A nanobody against a Clostridiaceae Spo0A homolog

The site on this stage 0 sporulation protein A homolog from Clostridiaceae posed a mixed chemical problem. It offered greasy helical surfaces ringed by charged side chains, beside a strand edge with backbone groups available for hydrogen bonding. The structures and binding outcomes described here came from prediction rather than measurement.

Target sequence: MARILIVDDSTVMRKNLYSIFSKNGHEVVGEALDGKQAILLYSNLKPDLVTMDITMPKMSGVDAVSEIIKKDSNAKIIIISALNQKQMVFEALKNGAKHYIIKPIEPNTLIGVVNEVLRNDTETVEENNEEIIETEPGFKIDNKEGKFVVGFNEHLGIKDLPNLDTAIKGLLFIKPLNIVFDFGILLEVPEEVIQSIIKLGKNIQRSEGNVEYKLKSERLNNIIHQEA

Starting nanobody: QVQLVESGGGLVQAGGSLRLSCAASGRTFGIDAVGWFRQAPGKEREFVAVVDWSDGNTDYAHSVKGRFTISRDNAKNTVYLQMNSLKPEDTAVYYCAVLLQTYRYSLSLYWGQGTQVTVSS

Numbering runs sequentially along each chain, without an antibody scheme. Substituted residues are always the binder's, and the residues they touch are the target's. Each trial modified the best design so far, called the baseline.

Trial 1 put alanine in place of Val34, which grazed the target's Phe90, and asparagine in place of Tyr105, which paired backbones with Ile102 and rested against Glu106. The variant was expected to surpass the starting design in binding, and became the baseline. In a shifted pose, Asn105 kept the pairing and also leaned on Ile102, while Ala34 remained marginal. A smaller side chain may have suited the strand edge, though neither substitution was tested alone.

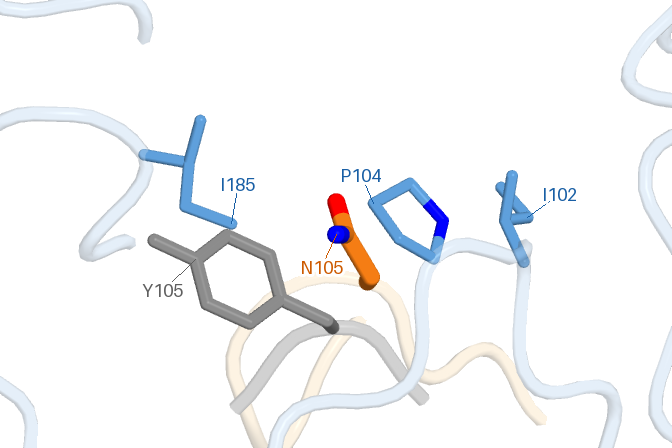
Asparagine in place of Tyr105 near Ile102, with the old side chain gray, the new one orange and target residues blue. Dashes in these pictures mark polar contacts in a single prediction; a bond that most other predictions lack is treated as absent in the text.

Trial 2 put isoleucine in place of Ala34, at the fringe of Phe90, and asparagine in place of Leu99, which lay against Val89 and Phe90. The predicted interaction was undermined. Asn99 touched Phe90 but lost Val89, and Ile34 stayed marginal. A polar amide was probably a poor cover for this hydrophobic patch.

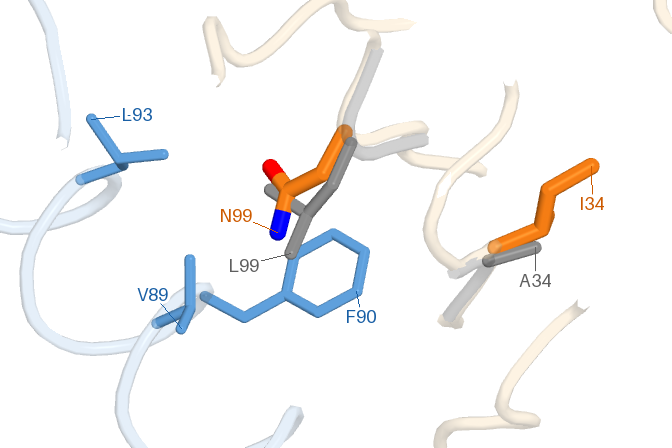
Asparagine in place of Leu99 and isoleucine in place of Ala34, near Val89 and Phe90.

Trial 3 put serine in place of Tyr103, which covered Gly112 and Val113 and hydrogen-bonded to the Gly112 backbone, and valine in place of Asn105, the partner of Ile102. Predicted affinity was far lower, with no reliable pose. Losing the ring or crowding the strand edge with a branched residue could each have been responsible.

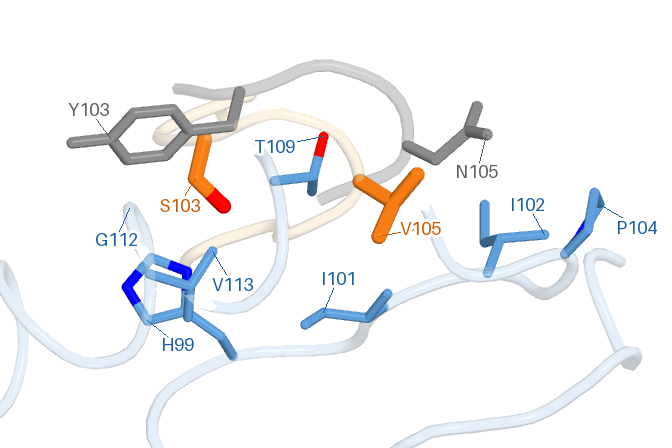
Serine in place of Tyr103 and valine in place of Asn105, with Ile102, Gly112 and Val113.

Trial 4 put leucine in place of both Ala33, which touched Lys86, and Val98, which brushed Phe90. With these introduced, computed affinity fell sharply, and the binder could not be placed confidently. The extra bulk may have disturbed the bases of its loops.

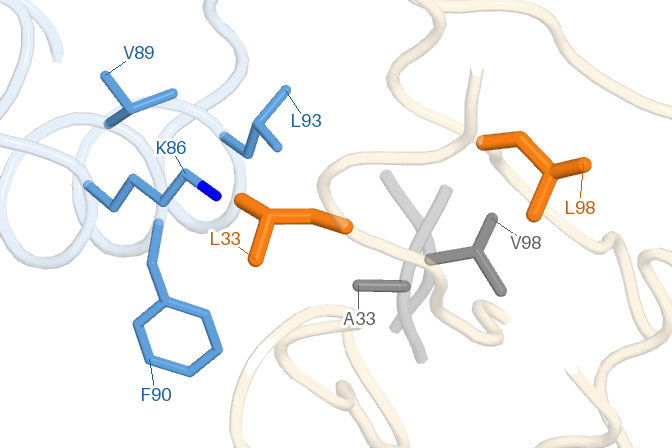
Leucine in place of Ala33 and Val98, near Lys86 and Phe90.

Trial 5 put leucine in place of Gly30, which had no lasting target contact, and glutamine in place of Gly35, which skimmed Phe90. The result was a large predicted loss, without a dependable pose. Glycine permits tight spaces and unusual backbone angles, and either position may have needed that.

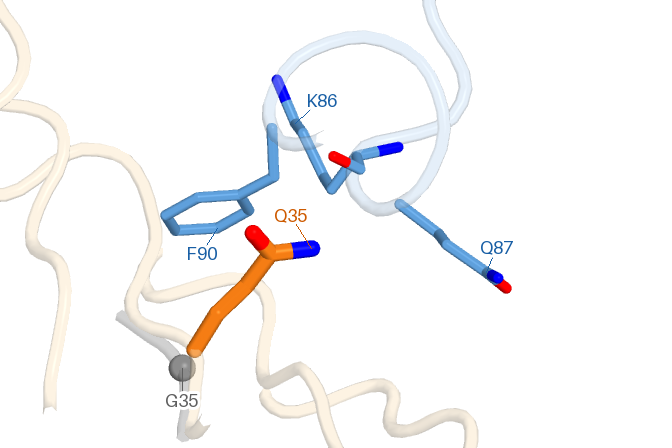
Glutamine in place of Gly35, with Lys86, Gln87 and Phe90.

Trial 6 put glutamate in place of Asp52, just within reach of Lys86, and proline in place of Tyr103, which lay over Gly112 and Val113. The variant was expected to fall far short of the baseline. Glu52 met Lys86, but Pro103 made no consistent contact, and the binder's Asn105 lost its pairing with Ile102. Proline may have both removed the helix contact and bent the loop away.

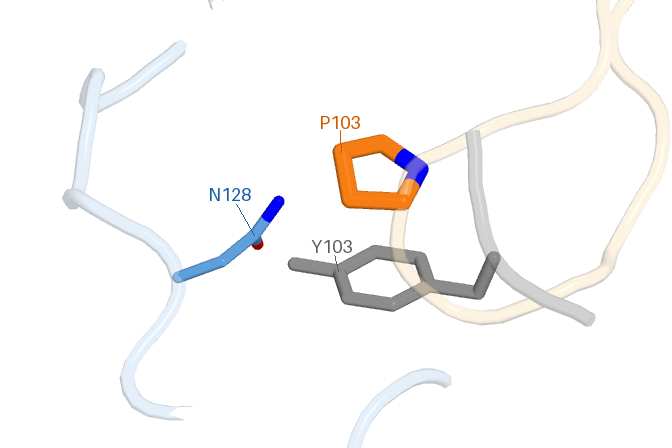
Proline in place of Tyr103, with the target's Asn128.

Trial 7 put phenylalanine in place of Gln101, which made no regular contact, and tyrosine in place of Ser106, which hydrogen-bonded to His99. The modelled interaction was weakened. Phe101 reached Ile102, while Tyr106 touched His99 and Val113 and bonded to Glu116. However, the binder's Tyr103 lost its packing on Gly112, and its Arg104 lost a backbone bond to Thr109. The new rings apparently displaced useful contacts.

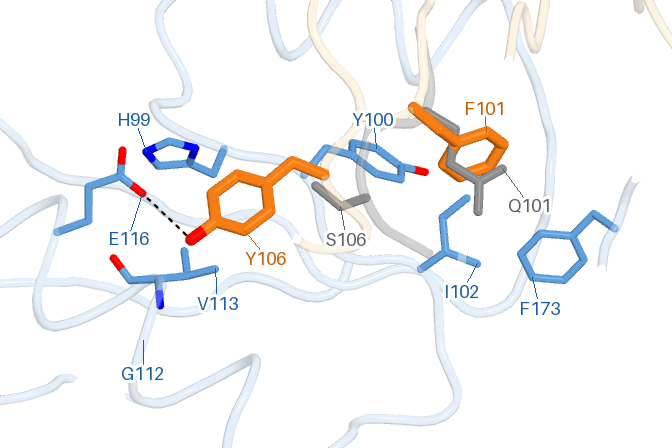
Phenylalanine in place of Gln101 and tyrosine in place of Ser106, near His99, Ile102, Val113 and Glu116.

Trial 8 put tyrosine in place of Arg27, which had no stable contact, and methionine in place of Leu99, on Val89 and Phe90. Predicted affinity was much lower, and no convincing pose emerged. Methionine is also hydrophobic, so leucine's shape may have mattered, although Tyr27 could not be excluded as the cause.

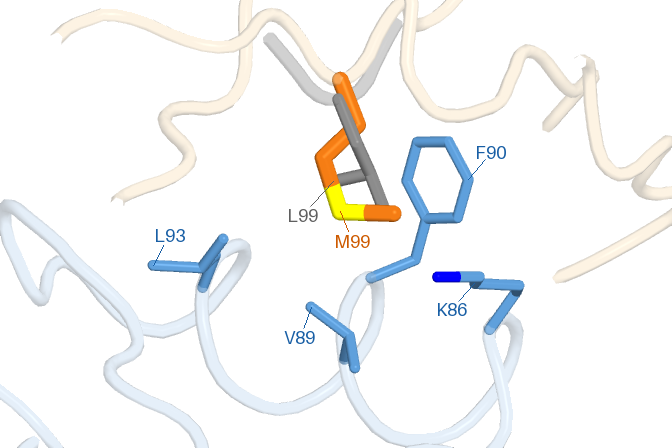
Methionine in place of Leu99, with Val89 and Phe90.

Trial 9 put valine in place of Phe29, which had no persistent contact, and histidine in place of Tyr103, on Gly112 and Val113. Computed affinity fell. Val29 stayed clear, while His103 kept the packing and exchanged the Gly112 hydrogen bond for one to Glu116. The contacts did not clearly explain the decline.

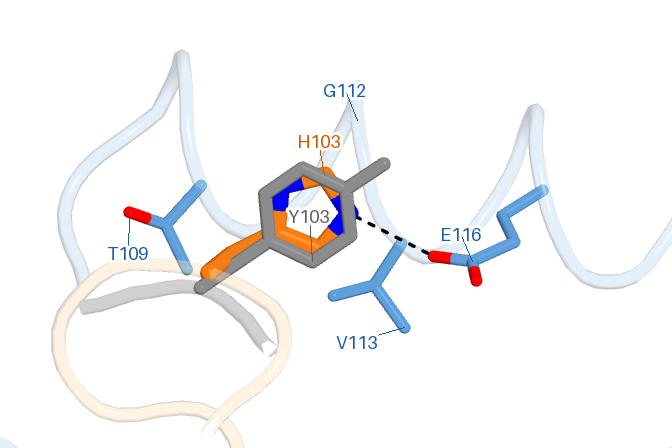
Histidine in place of Tyr103, near Gly112, Val113 and Glu116.

Trial 10 put aspartate in place of the same Phe29 and alanine in place of Leu107, which paired backbones with Tyr100. A large loss was predicted, with no trustworthy pose. Alanine can make the same backbone bonds but favors strands less, and a charge at position 29 might have unsettled CDR1.

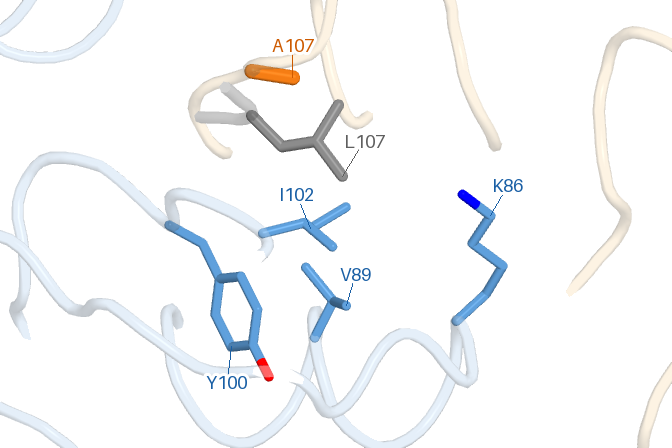
Alanine in place of Leu107, with Val89, Tyr100 and Ile102.

Trial 11 put isoleucine in place of Ala34, beside Phe90, and tryptophan in place of Leu99, on Val89 and Phe90. The variant was expected to bind far less well than the baseline, and its placement was uncertain. Trial 2 had retained a pose with the same Ile34, suggesting that tryptophan was too large here.

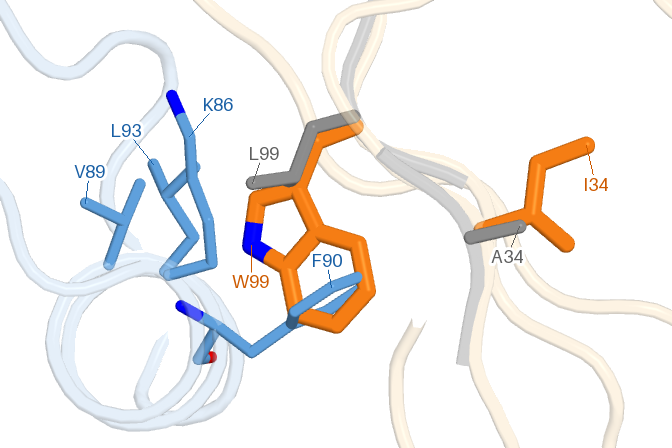
Tryptophan in place of Leu99 and isoleucine in place of Ala34, with Val89 and Phe90.

Trial 12 put methionine in place of Ala97, which touched Phe90, and threonine in place of Asn105, which paired with Ile102. The predicted interaction was severely undermined, leaving no credible pose. Methionine may have crowded Phe90, or threonine, branched like the valine of trial 3, may have fitted the strand edge poorly.

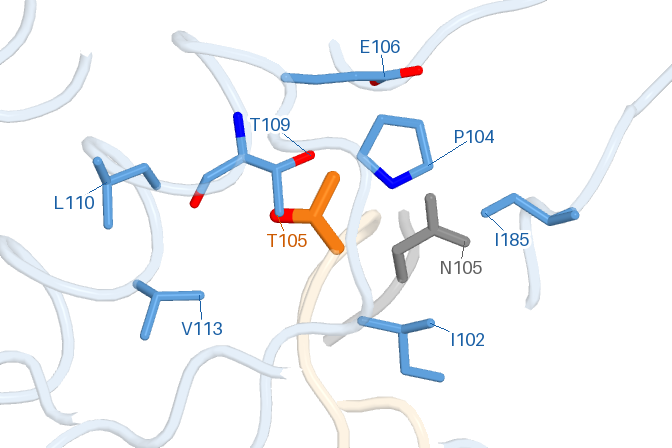
Threonine in place of Asn105, with Ile102, Glu106 and Thr109.

Trial 13 put tryptophan in place of Tyr103, on Gly112 and Val113, and proline in place of Arg104, which formed a salt bridge with Glu106 and a backbone bond to Thr109. Predicted affinity was higher, and this variant became the baseline. Trp103 spread across Thr109, Gly112 and Val113 and bonded to Glu116, while Pro104 gave up the salt bridge but kept the backbone bond. Glycine leaves room on a helix for a broad ring, and proline may have stiffened the loop, but their contributions were not separated.

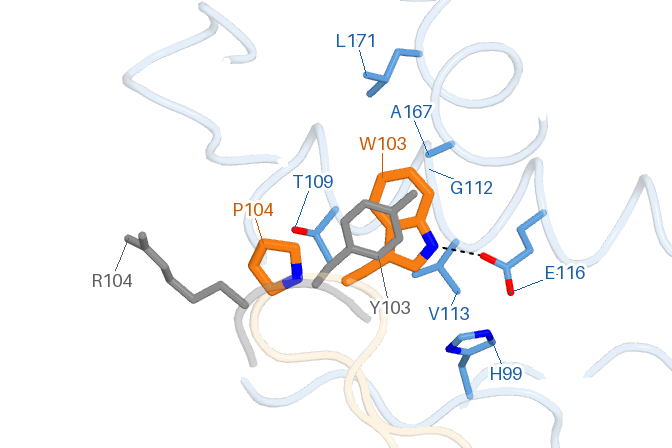
Tryptophan in place of Tyr103 and proline in place of Arg104, near Thr109, Gly112, Val113 and Glu116.

Trial 14 put phenylalanine in place of Ala34, still peripheral to Phe90, and valine in place of Leu109, which touched Phe90, Leu93 and Lys94. Computed affinity rose, and both were carried into the baseline. Phe34 hardly touched the target. Val109 kept Phe90 and Leu93, traded Lys94 for Lys98 and paired backbones with it, although the binder's Ser106 lost its bond to His99. The shorter, strand-favoring valine plausibly let the pairing extend.

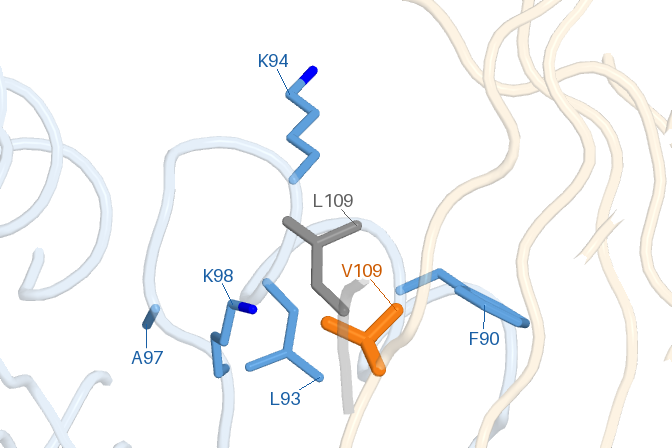
Valine in place of Leu109, near Phe90, Leu93, Lys94 and Lys98.

Trial 15 put tyrosine in place of Trp103, which spanned Thr109, Gly112 and Val113, and leucine in place of Val109, the partner of Lys98. A loss of affinity was predicted. Tyr103 did not reach Thr109, and Leu109 returned to Lys94 without the backbone pairing. Either change could have accounted for the decline.

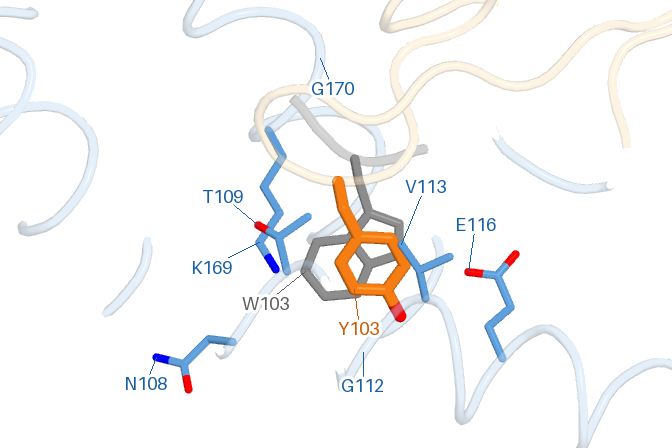
Tyrosine in place of Trp103, near Thr109, Gly112 and Val113.

Trial 16 put tyrosine in place of Asn105 and leucine in place of Val109, residues that paired with Ile102 and Lys98 respectively. The variant was expected to fall far below the baseline. Tyr105 kept its pairing and reached Glu106, Ile141, Ala167 and Leu171, but Leu109 again lacked the Lys98 bond, and the binder's Asp32 came near the target's Asp142. That lost bond and the like charges may have outweighed the added contacts.

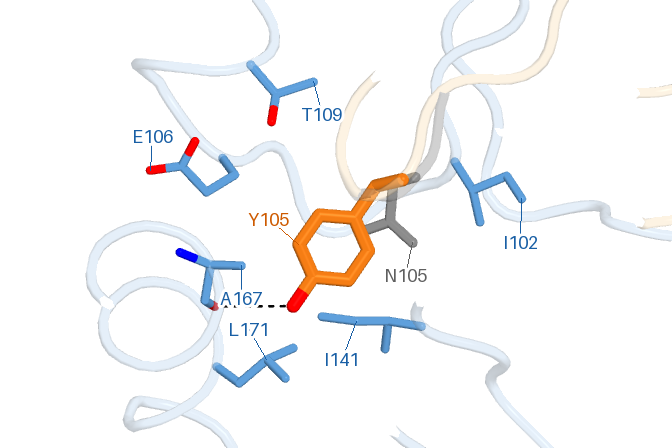
Tyrosine in place of Asn105, near Ile102, Glu106, Ile141, Ala167 and Leu171.

The best design overall came from trial 14 and carried Phe34, Trp103, Pro104, Asn105 and Val109. It was predicted to bind far better than the start, with a confidently modelled interface.

Final nanobody: QVQLVESGGGLVQAGGSLRLSCAASGRTFGIDAFGWFRQAPGKEREFVAVVDWSDGNTDYAHSVKGRFTISRDNAKNTVYLQMNSLKPEDTAVYYCAVLLQTWPNSLSVYWGQGTQVTVSS

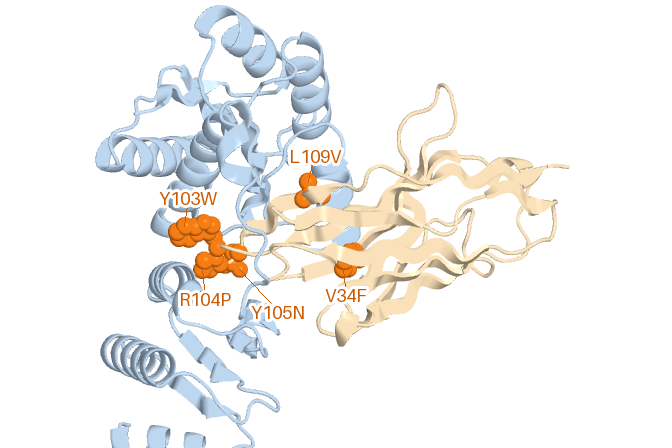
The final complex, with the target pale blue, the binder pale orange and side chains that differ from the start as orange spheres.

The predictions favored a CDR3 running along the target's strand edge, with binder positions 105, 107 and 109 pairing backbones with Ile102, Tyr100 and Lys98. The preferred residues there were compact asparagine, leucine and valine, respectively. A broad aromatic at 103 covered the target's helix around Gly112, and proline was accommodated at 104. The target's Phe90 drew a hydrophobic cluster of binder residues Phe37, Val50, Ala97, Leu99 and Val109, while the binder's Asp32 supplied a salt bridge to Lys86.

The predictions disfavored replacing the binder's Leu99, shrinking the ring at 103, putting valine, threonine or tyrosine at 105, and enlarging the small residues at 30, 33, 35 and 97. Because substitutions came in pairs, these cautions remained inferences. Extra contacts were not favored when they came at the expense of backbone hydrogen bonds.